The binder covers a patch made of a loop on a NADAR domain-containing protein from Gammaproteobacteria and the helical residues beside it. The loop offers neighbouring tryptophan and tyrosine rings, flanked by basic and polar side chains. The binder is a 63-residue miniprotein with three helices. All structures and binding effects described here are computed predictions, and none is a laboratory measurement.

Target sequence: MFTANLAMEKAFQFSRFDLSNPLSTCSAHPILLDDENWLTCEHYVQAKTLRSAQHAQKVASLPTGEKAYAYGKAWYRANIADYKTTAPIMMKRALYTKVQMYEEVREALFATEDRLIVETSQYDYFWGIGRDQRGLNHIGKAWMDIRDKLQAAS

Starting binder: QSPAGFDEEDPAFQAFVRRFIRRARRQGLAAAIRRLRKAFEDKGDPDLEKQLRFVEKVFRKLQ

Folding the sequences together gives this model.
Amino acid sequence: MFTANLAMEKAFQFSRFDLSNPLSTCSAHPILLDDENWLTCEHYVQAKTLRSAQHAQKVASLPTGEKAYAYGKAWYRANIADYKTTAPIMMKRALYTKVQMYEEVREALFATEDRLIVETSQYDYFWGIGRDQRGLNHIGKAWMDIRDKLQAAS
Amino acid sequence: QSPAGFDEEDPAFQAFVRRFIRRARRQGLAAAIRRLRKAFEDKGDPDLEKQLRFVEKVFRKLQ
């Protein structure tokens, strides 16, 4: 409890919607993955986690990561059945591709050094830390796993 | 007026609206809204309440 408050004060905090931050899933860093071009990591993850192929094709065509996020979050569009298992895997694949394709992303990731990386969504308890810091922080966890892997290979 | 990410011409949206209206007429609007909220809480969408209000407005216009 006491230690957790100090860890958050020293954490690297970012928003997935901050387009100026290279660690954002919505930043304009197109990726080539699964033999397709994706305008952002957000596009890839939303397309791979929607159940309907028609919805996946549509979301991939949207002009921004923010619009891709909003499209995939509309609740009348069903997720894939194993979303909680598959979505973190798809996110890590996209973020790993991004960091390999862009030096500024790699530099931003290594600038976090050994800090806890936290996505600061107040309401998304799966991808971010949530309002009460009890979220699963899957985006932040993906970045820390990637950072550890890249540091070990160097 | 529609929530971000919604497409009223999407056949999935139209099918959902038909099902929702049938349920609301049988069980009442408040009960239909509670059932819908429970069914889709796992999306974690911060706009869920705005989306529910939009569906409620659609129902009222069709009455």

At the start, binder residues F6, F16, L36, F40, K43, L48, Q51 and V55 gather around target W75, while F6, D10, F13 and F16 lie against target Y76. Binder D10 forms a salt bridge with target R77, and binder K43 hydrogen bonds to the backbone of the target loop. Each candidate is made from the parent sequence, meaning the best design so far, and is compared with it. Changes are always in the binder.

The first candidate carries A12D, in helix 1, and predicted affinity rises. Alanine only grazes target H55 and Y76, whereas aspartate forms a salt bridge with target R77, hydrogen bonds to Y71 and rests against Y76. A carboxylate plausibly suits this spot because both a positive charge and a hydroxyl are within reach. The binder also shifts: its F40 gains contact with target Y76 and A78, and its D10 hydrogen bonds to Y76, while the backbone bonds made by its G5 and D7 are lost. A12D enters the parent sequence.

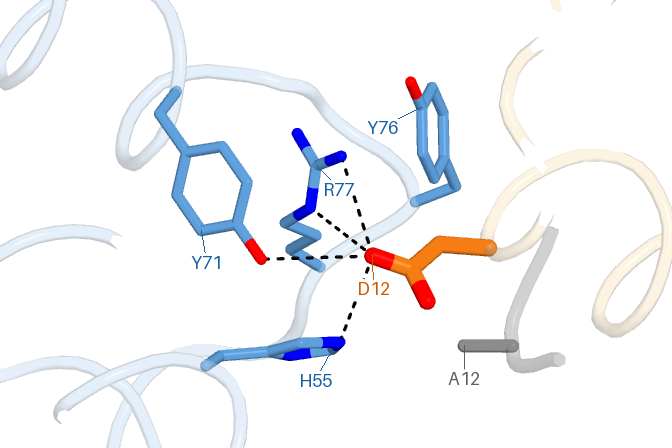
A12D with target H55, Y71, Y76 and R77, showing the old side chain in gray, the new one in orange and target residues in blue. In every panel, a dashed line is a polar contact in that particular model; only those that persist from model to model count as bonds in the text.

With D42E, in helix 2, computed binding goes down. The aspartate has only marginal contact with target N79, I80, Y83 and K84, and with glutamate the model cannot place the binder reliably. The charge is the same and the side chain just one carbon longer, so the contacts offer little explanation. D42 stays.

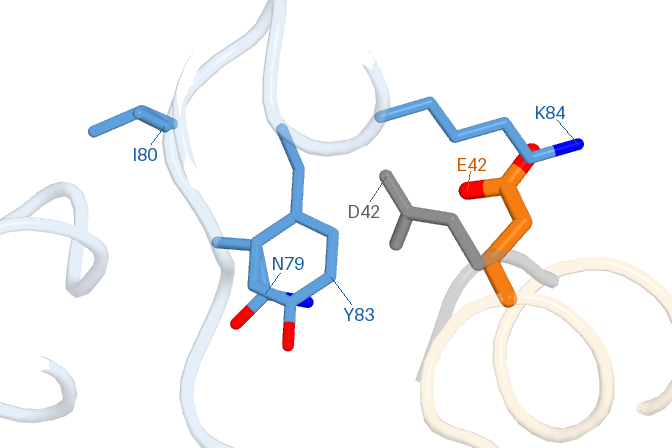
D42E beside target N79, I80, Y83 and K84.

Pairing Q1M with D42E also has a negative predicted effect. Binder Q1, at the amino terminus, has no lasting contact with the target to lose, and the placement of the complex is again uncertain. D42E is unfavourable alone, so methionine need not be at fault, but it brings no rescue. Neither change is kept.

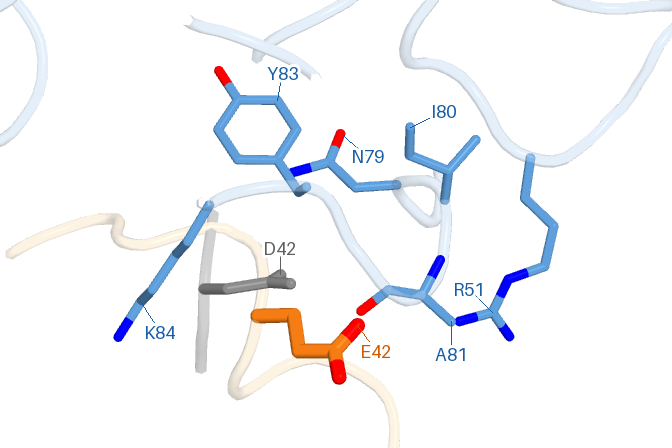
D42E with target R51, N79, I80, A81, Y83 and K84.

Q51L, in helix 3, is predicted to be very harmful. The glutamine lies against target W75 and hydrogen bonds to it. Leucine could offer a greasy surface to the ring but has no side-chain group to make that bond, and the model finds no dependable binding arrangement. In this parent sequence, a polar partner for the tryptophan appears to be worth more than added hydrophobicity.

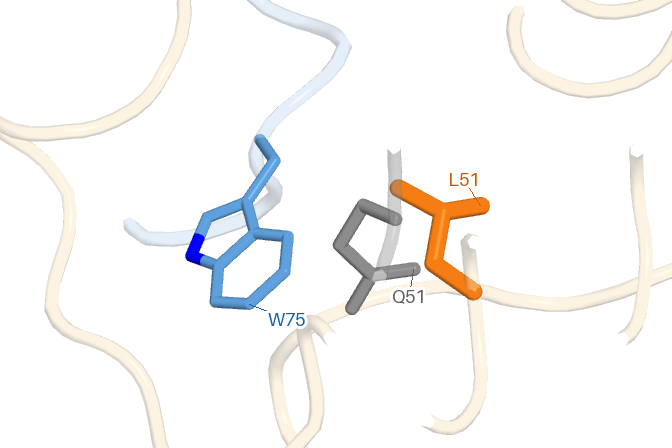
Q51L next to target W75.

The candidate with F40Y, in helix 2, is less likely to bind, by the model. Phenylalanine touches target W75, Y76, R77 and A78. Tyrosine keeps all but the R77 contact and adds a hydrogen bond to the backbone of Y76. Elsewhere, binder P46 meets target Y123, but binder D12 loses its bond to Y71. The new hydrogen bond may not repay the cost of fitting a hydroxyl into this close-packed spot, and F40 is retained.

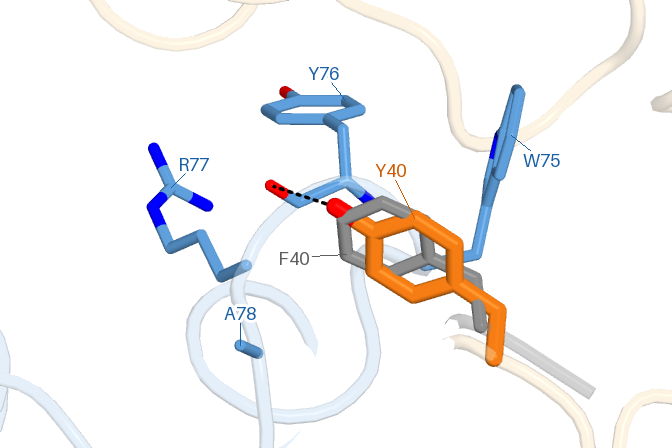
F40Y among target W75, Y76, R77 and A78.

Predicted affinity falls with F13Y, in helix 1. Either ring rests on target Y76, and the added hydroxyl finds no bonding partner on the target. Meanwhile, binder K43 loses its backbone hydrogen bond to target K73 and its contacts with A74 and A78. This suggests that a small change in one helix can loosen the grip of another on the same loop.

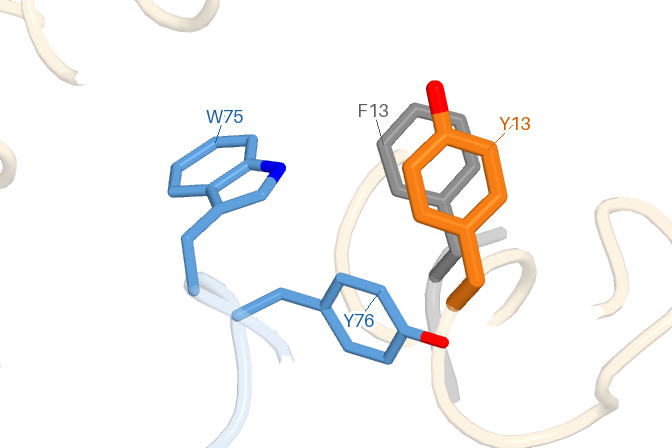
F13Y beside target W75 and Y76.

D12Q sends computed binding sharply down. The aspartate it replaces holds target R77 in a salt bridge, hydrogen bonds to Y71 and touches Y76. Glutamine can still make hydrogen bonds, but it is longer and neutral, and the model no longer settles on a position for the binder. Polarity alone seems insufficient here, with charge or short reach the likely requirement.

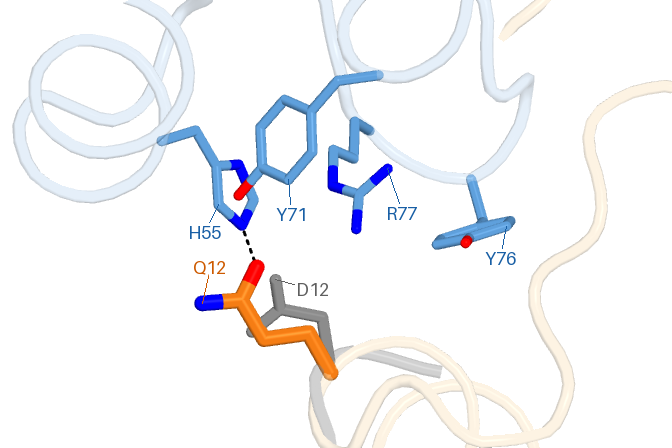
D12Q with target H55, Y71, Y76 and R77.

For P3F together with D42E, the predicted effect is strongly negative. Binder P3 sits in the amino-terminal loop without steady contact with the target, D42 is at the fringe of the interface, and the variant yields no trustworthy complex. The drop exceeds that of D42E alone, which hints at a further cost from exchanging a rigid proline for a bulky aromatic, although P3F is not tested separately. The parent sequence is unchanged.

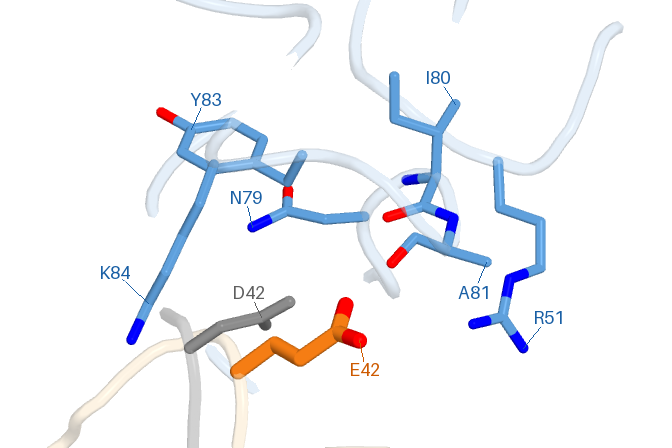
D42E near target R51, N79, I80, A81, Y83 and K84.

F13H is predicted to be harmful. Phenylalanine lays a nonpolar ring against target Y76, while the smaller, more polar histidine leaves the binding arrangement in doubt. Taken with F13Y, this suggests that being aromatic is not enough, and that the position prefers a fully hydrophobic ring.

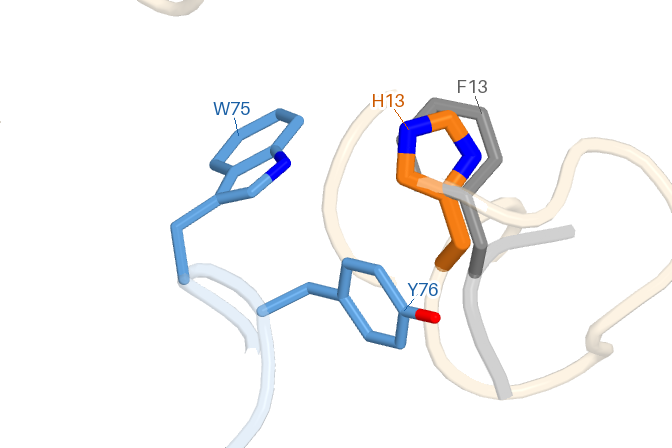
F13H alongside target W75 and Y76.

With D45L, in the loop between helices 2 and 3, predicted affinity rises substantially. Both side chains touch target W75, but leucine puts a nonpolar surface there in place of a charge, which probably spares the cost of stripping water from a carboxylate. Binder F13 and L36 gain contact with W75, and binder D12 with target H55. The gain comes despite the loss of the D10 bond to target Y76, the D12 bond to Y71 and the F40 contact with Y76. D45L joins A12D in the parent sequence.

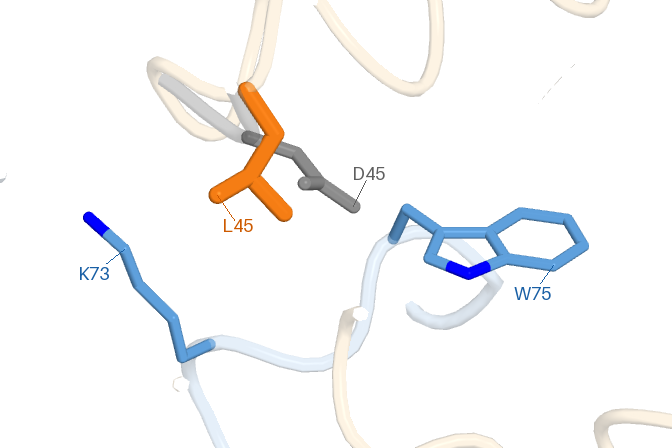
D45L with target K73 and W75.

On this new parent sequence, D42E again lowers predicted affinity. Aspartate and glutamate both make a backbone hydrogen bond to target N79, and the contacts do not account for the difference. The result repeats on another background, so the preference for aspartate looks consistent, and D42 remains.

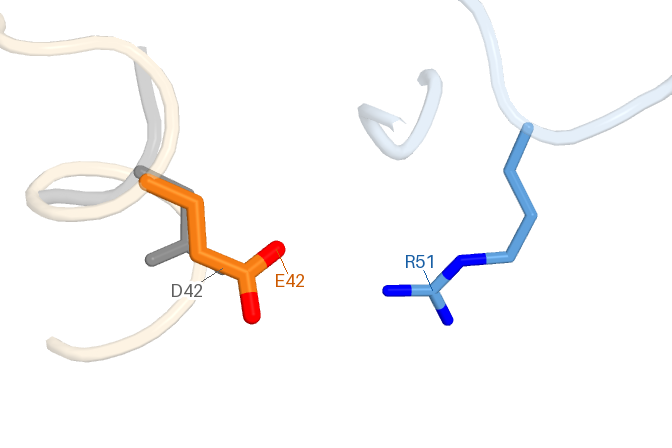
D42E and target R51.

A candidate combining G5R and D12V is much less likely to bind, by the model, which gives it no reliable placement. Binder G5 only brushes target Y76. D12, however, now hydrogen bonds to target H55, touches H55, Y76 and R77, and keeps its salt bridge to R77. Valine can make neither polar interaction, and arginine adds positive charge to a binder facing a basic loop. Losing the aspartate is a plausible cause, given D12Q, but the two changes cannot be separated.

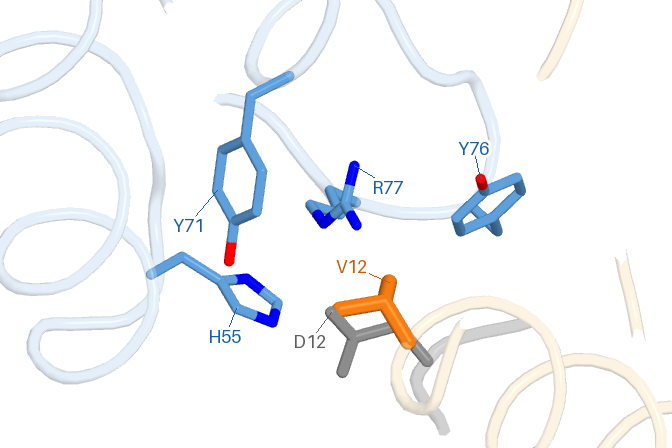
D12V with target H55, Y71, Y76 and R77, the variant laid onto the earlier design's pose.

Computed binding goes far down when F13M and K43T are made together. Binder F13 spans target W75 and Y76. Binder K43, in helix 2, runs along target K73, A74, W75 and N79, hydrogen bonding to N79 and to the backbone of G72 and R77, while its own backbone bonds to K73. Threonine is too short to match that reach, methionine lacks the flat ring, and the modelled complex becomes uncertain. Either loss could matter, and both changes are dropped.

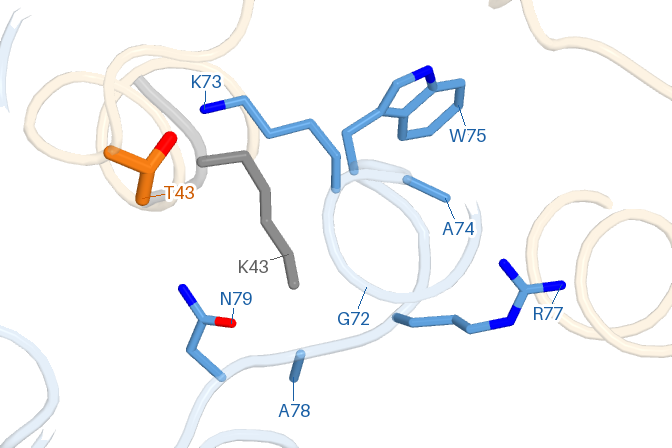
K43T along target G72 to W75 and R77 to N79, the variant laid onto the earlier design's pose.

F6T with F16Y has a positive predicted effect. In the amino-terminal loop, F6 touches target W75 and Y76, whereas threonine makes no steady contact. In helix 1, tyrosine keeps the contacts that F16 has with the same rings. Binder D7 now rests against target Y76 and hydrogen bonds to it, and binder D10 regains its bond to Y76. Removing the bulky F6 may let these aspartates approach, though neither change is tested alone and neither can claim the credit. Both enter the parent sequence.

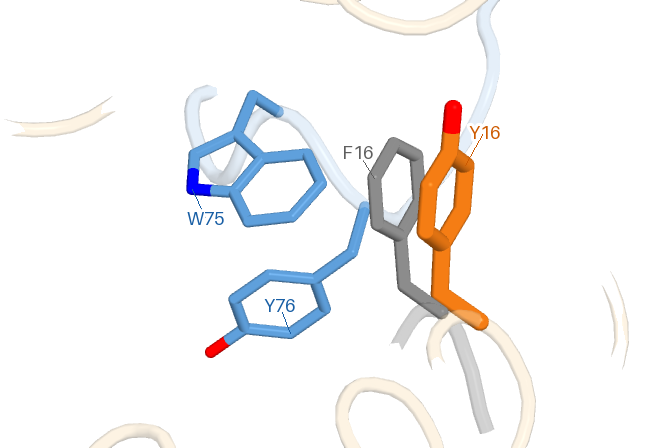
F16Y against target W75 and Y76.

The pair Q1M and G5D is predicted to be harmless, with computed binding about level. Neither position holds a steady contact with the target before or after. An added acid apparently earns nothing when it has no partner, and the parent sequence stays as it is.

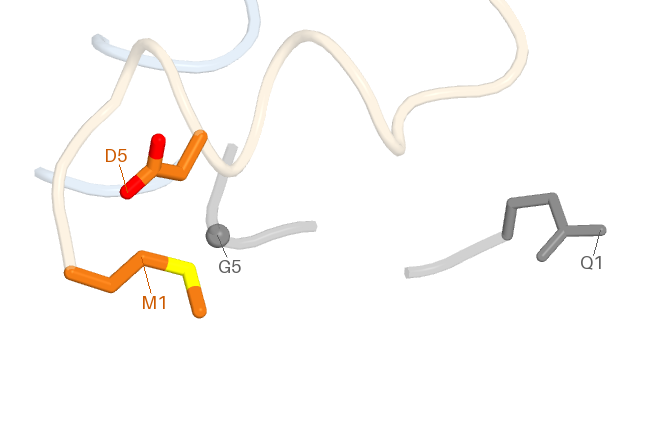
Q1M and G5D, with the old binder laid onto the new pose and no target residue close enough to be drawn.

Predicted affinity falls with F40I. Isoleucine still touches target W75, as phenylalanine does in this parent sequence. It is hydrophobic but smaller and branched, so it probably covers the tryptophan less well than a flat ring. The change is not kept.

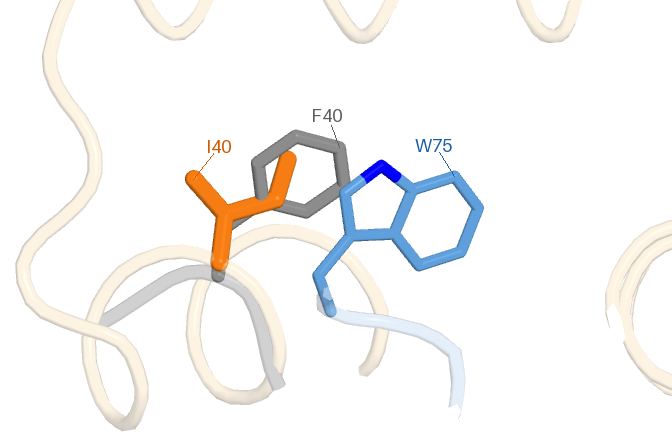
F40I next to target W75.

F40Q likewise has a negative predicted effect. Glutamine maintains contact with target W75, and binder P46 picks up target Y123, but a polar amide now replaces the nonpolar ring. Since tyrosine and isoleucine also fall short, the position seems to favour both the shape and the hydrophobicity of phenylalanine.

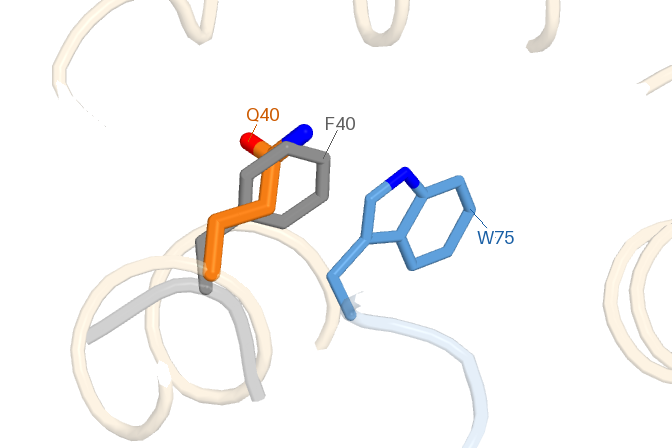
F40Q beside target W75.

The best design overall carries F6T, A12D, F16Y and D45L. Its predicted binding is far better than that of the starting binder, and its interface is modelled with confidence.

Final binder: QSPAGTDEEDPDFQAYVRRFIRRARRQGLAAAIRRLRKAFEDKGLPDLEKQLRFVEKVFRKLQ

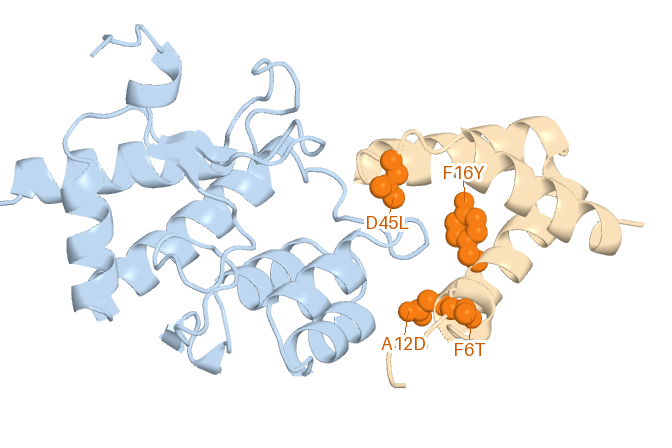
The whole final complex, with the target in pale blue, the binder in pale orange and the side chains that differ from the start as orange spheres.

The predictions favour a binder that surrounds target W75 with largely nonpolar side chains, here F13, Y16, L36, F40 and F54, with F13 and Y16 also covering target Y76. Phenylalanine is preferred at binder positions 13 and 40. Leucine is much preferred to aspartate at 45, where it lies against target K73 in the final model. The polar side of the site favours short acids: binder D10 and D12 pair with target R77, D12 hydrogen bonds to H55, and D7 and D10 bond to Y76. A long lysine at binder position 43 ties into the backbone of the target loop, although its replacement is tested only alongside another change.

The changes to avoid, by these predictions, are neutral residues at binder position 12, smaller or more polar side chains at 13 and 40, and glutamate at 42. Leucine at 51 is also disfavoured, even though Q51 is not among the final contacts. Nothing suggests a gain from changing binder positions 1, 3 and 5, and an extra hydrogen bond is no assurance of better predicted binding when it disturbs the fit around the target's tryptophan and tyrosine.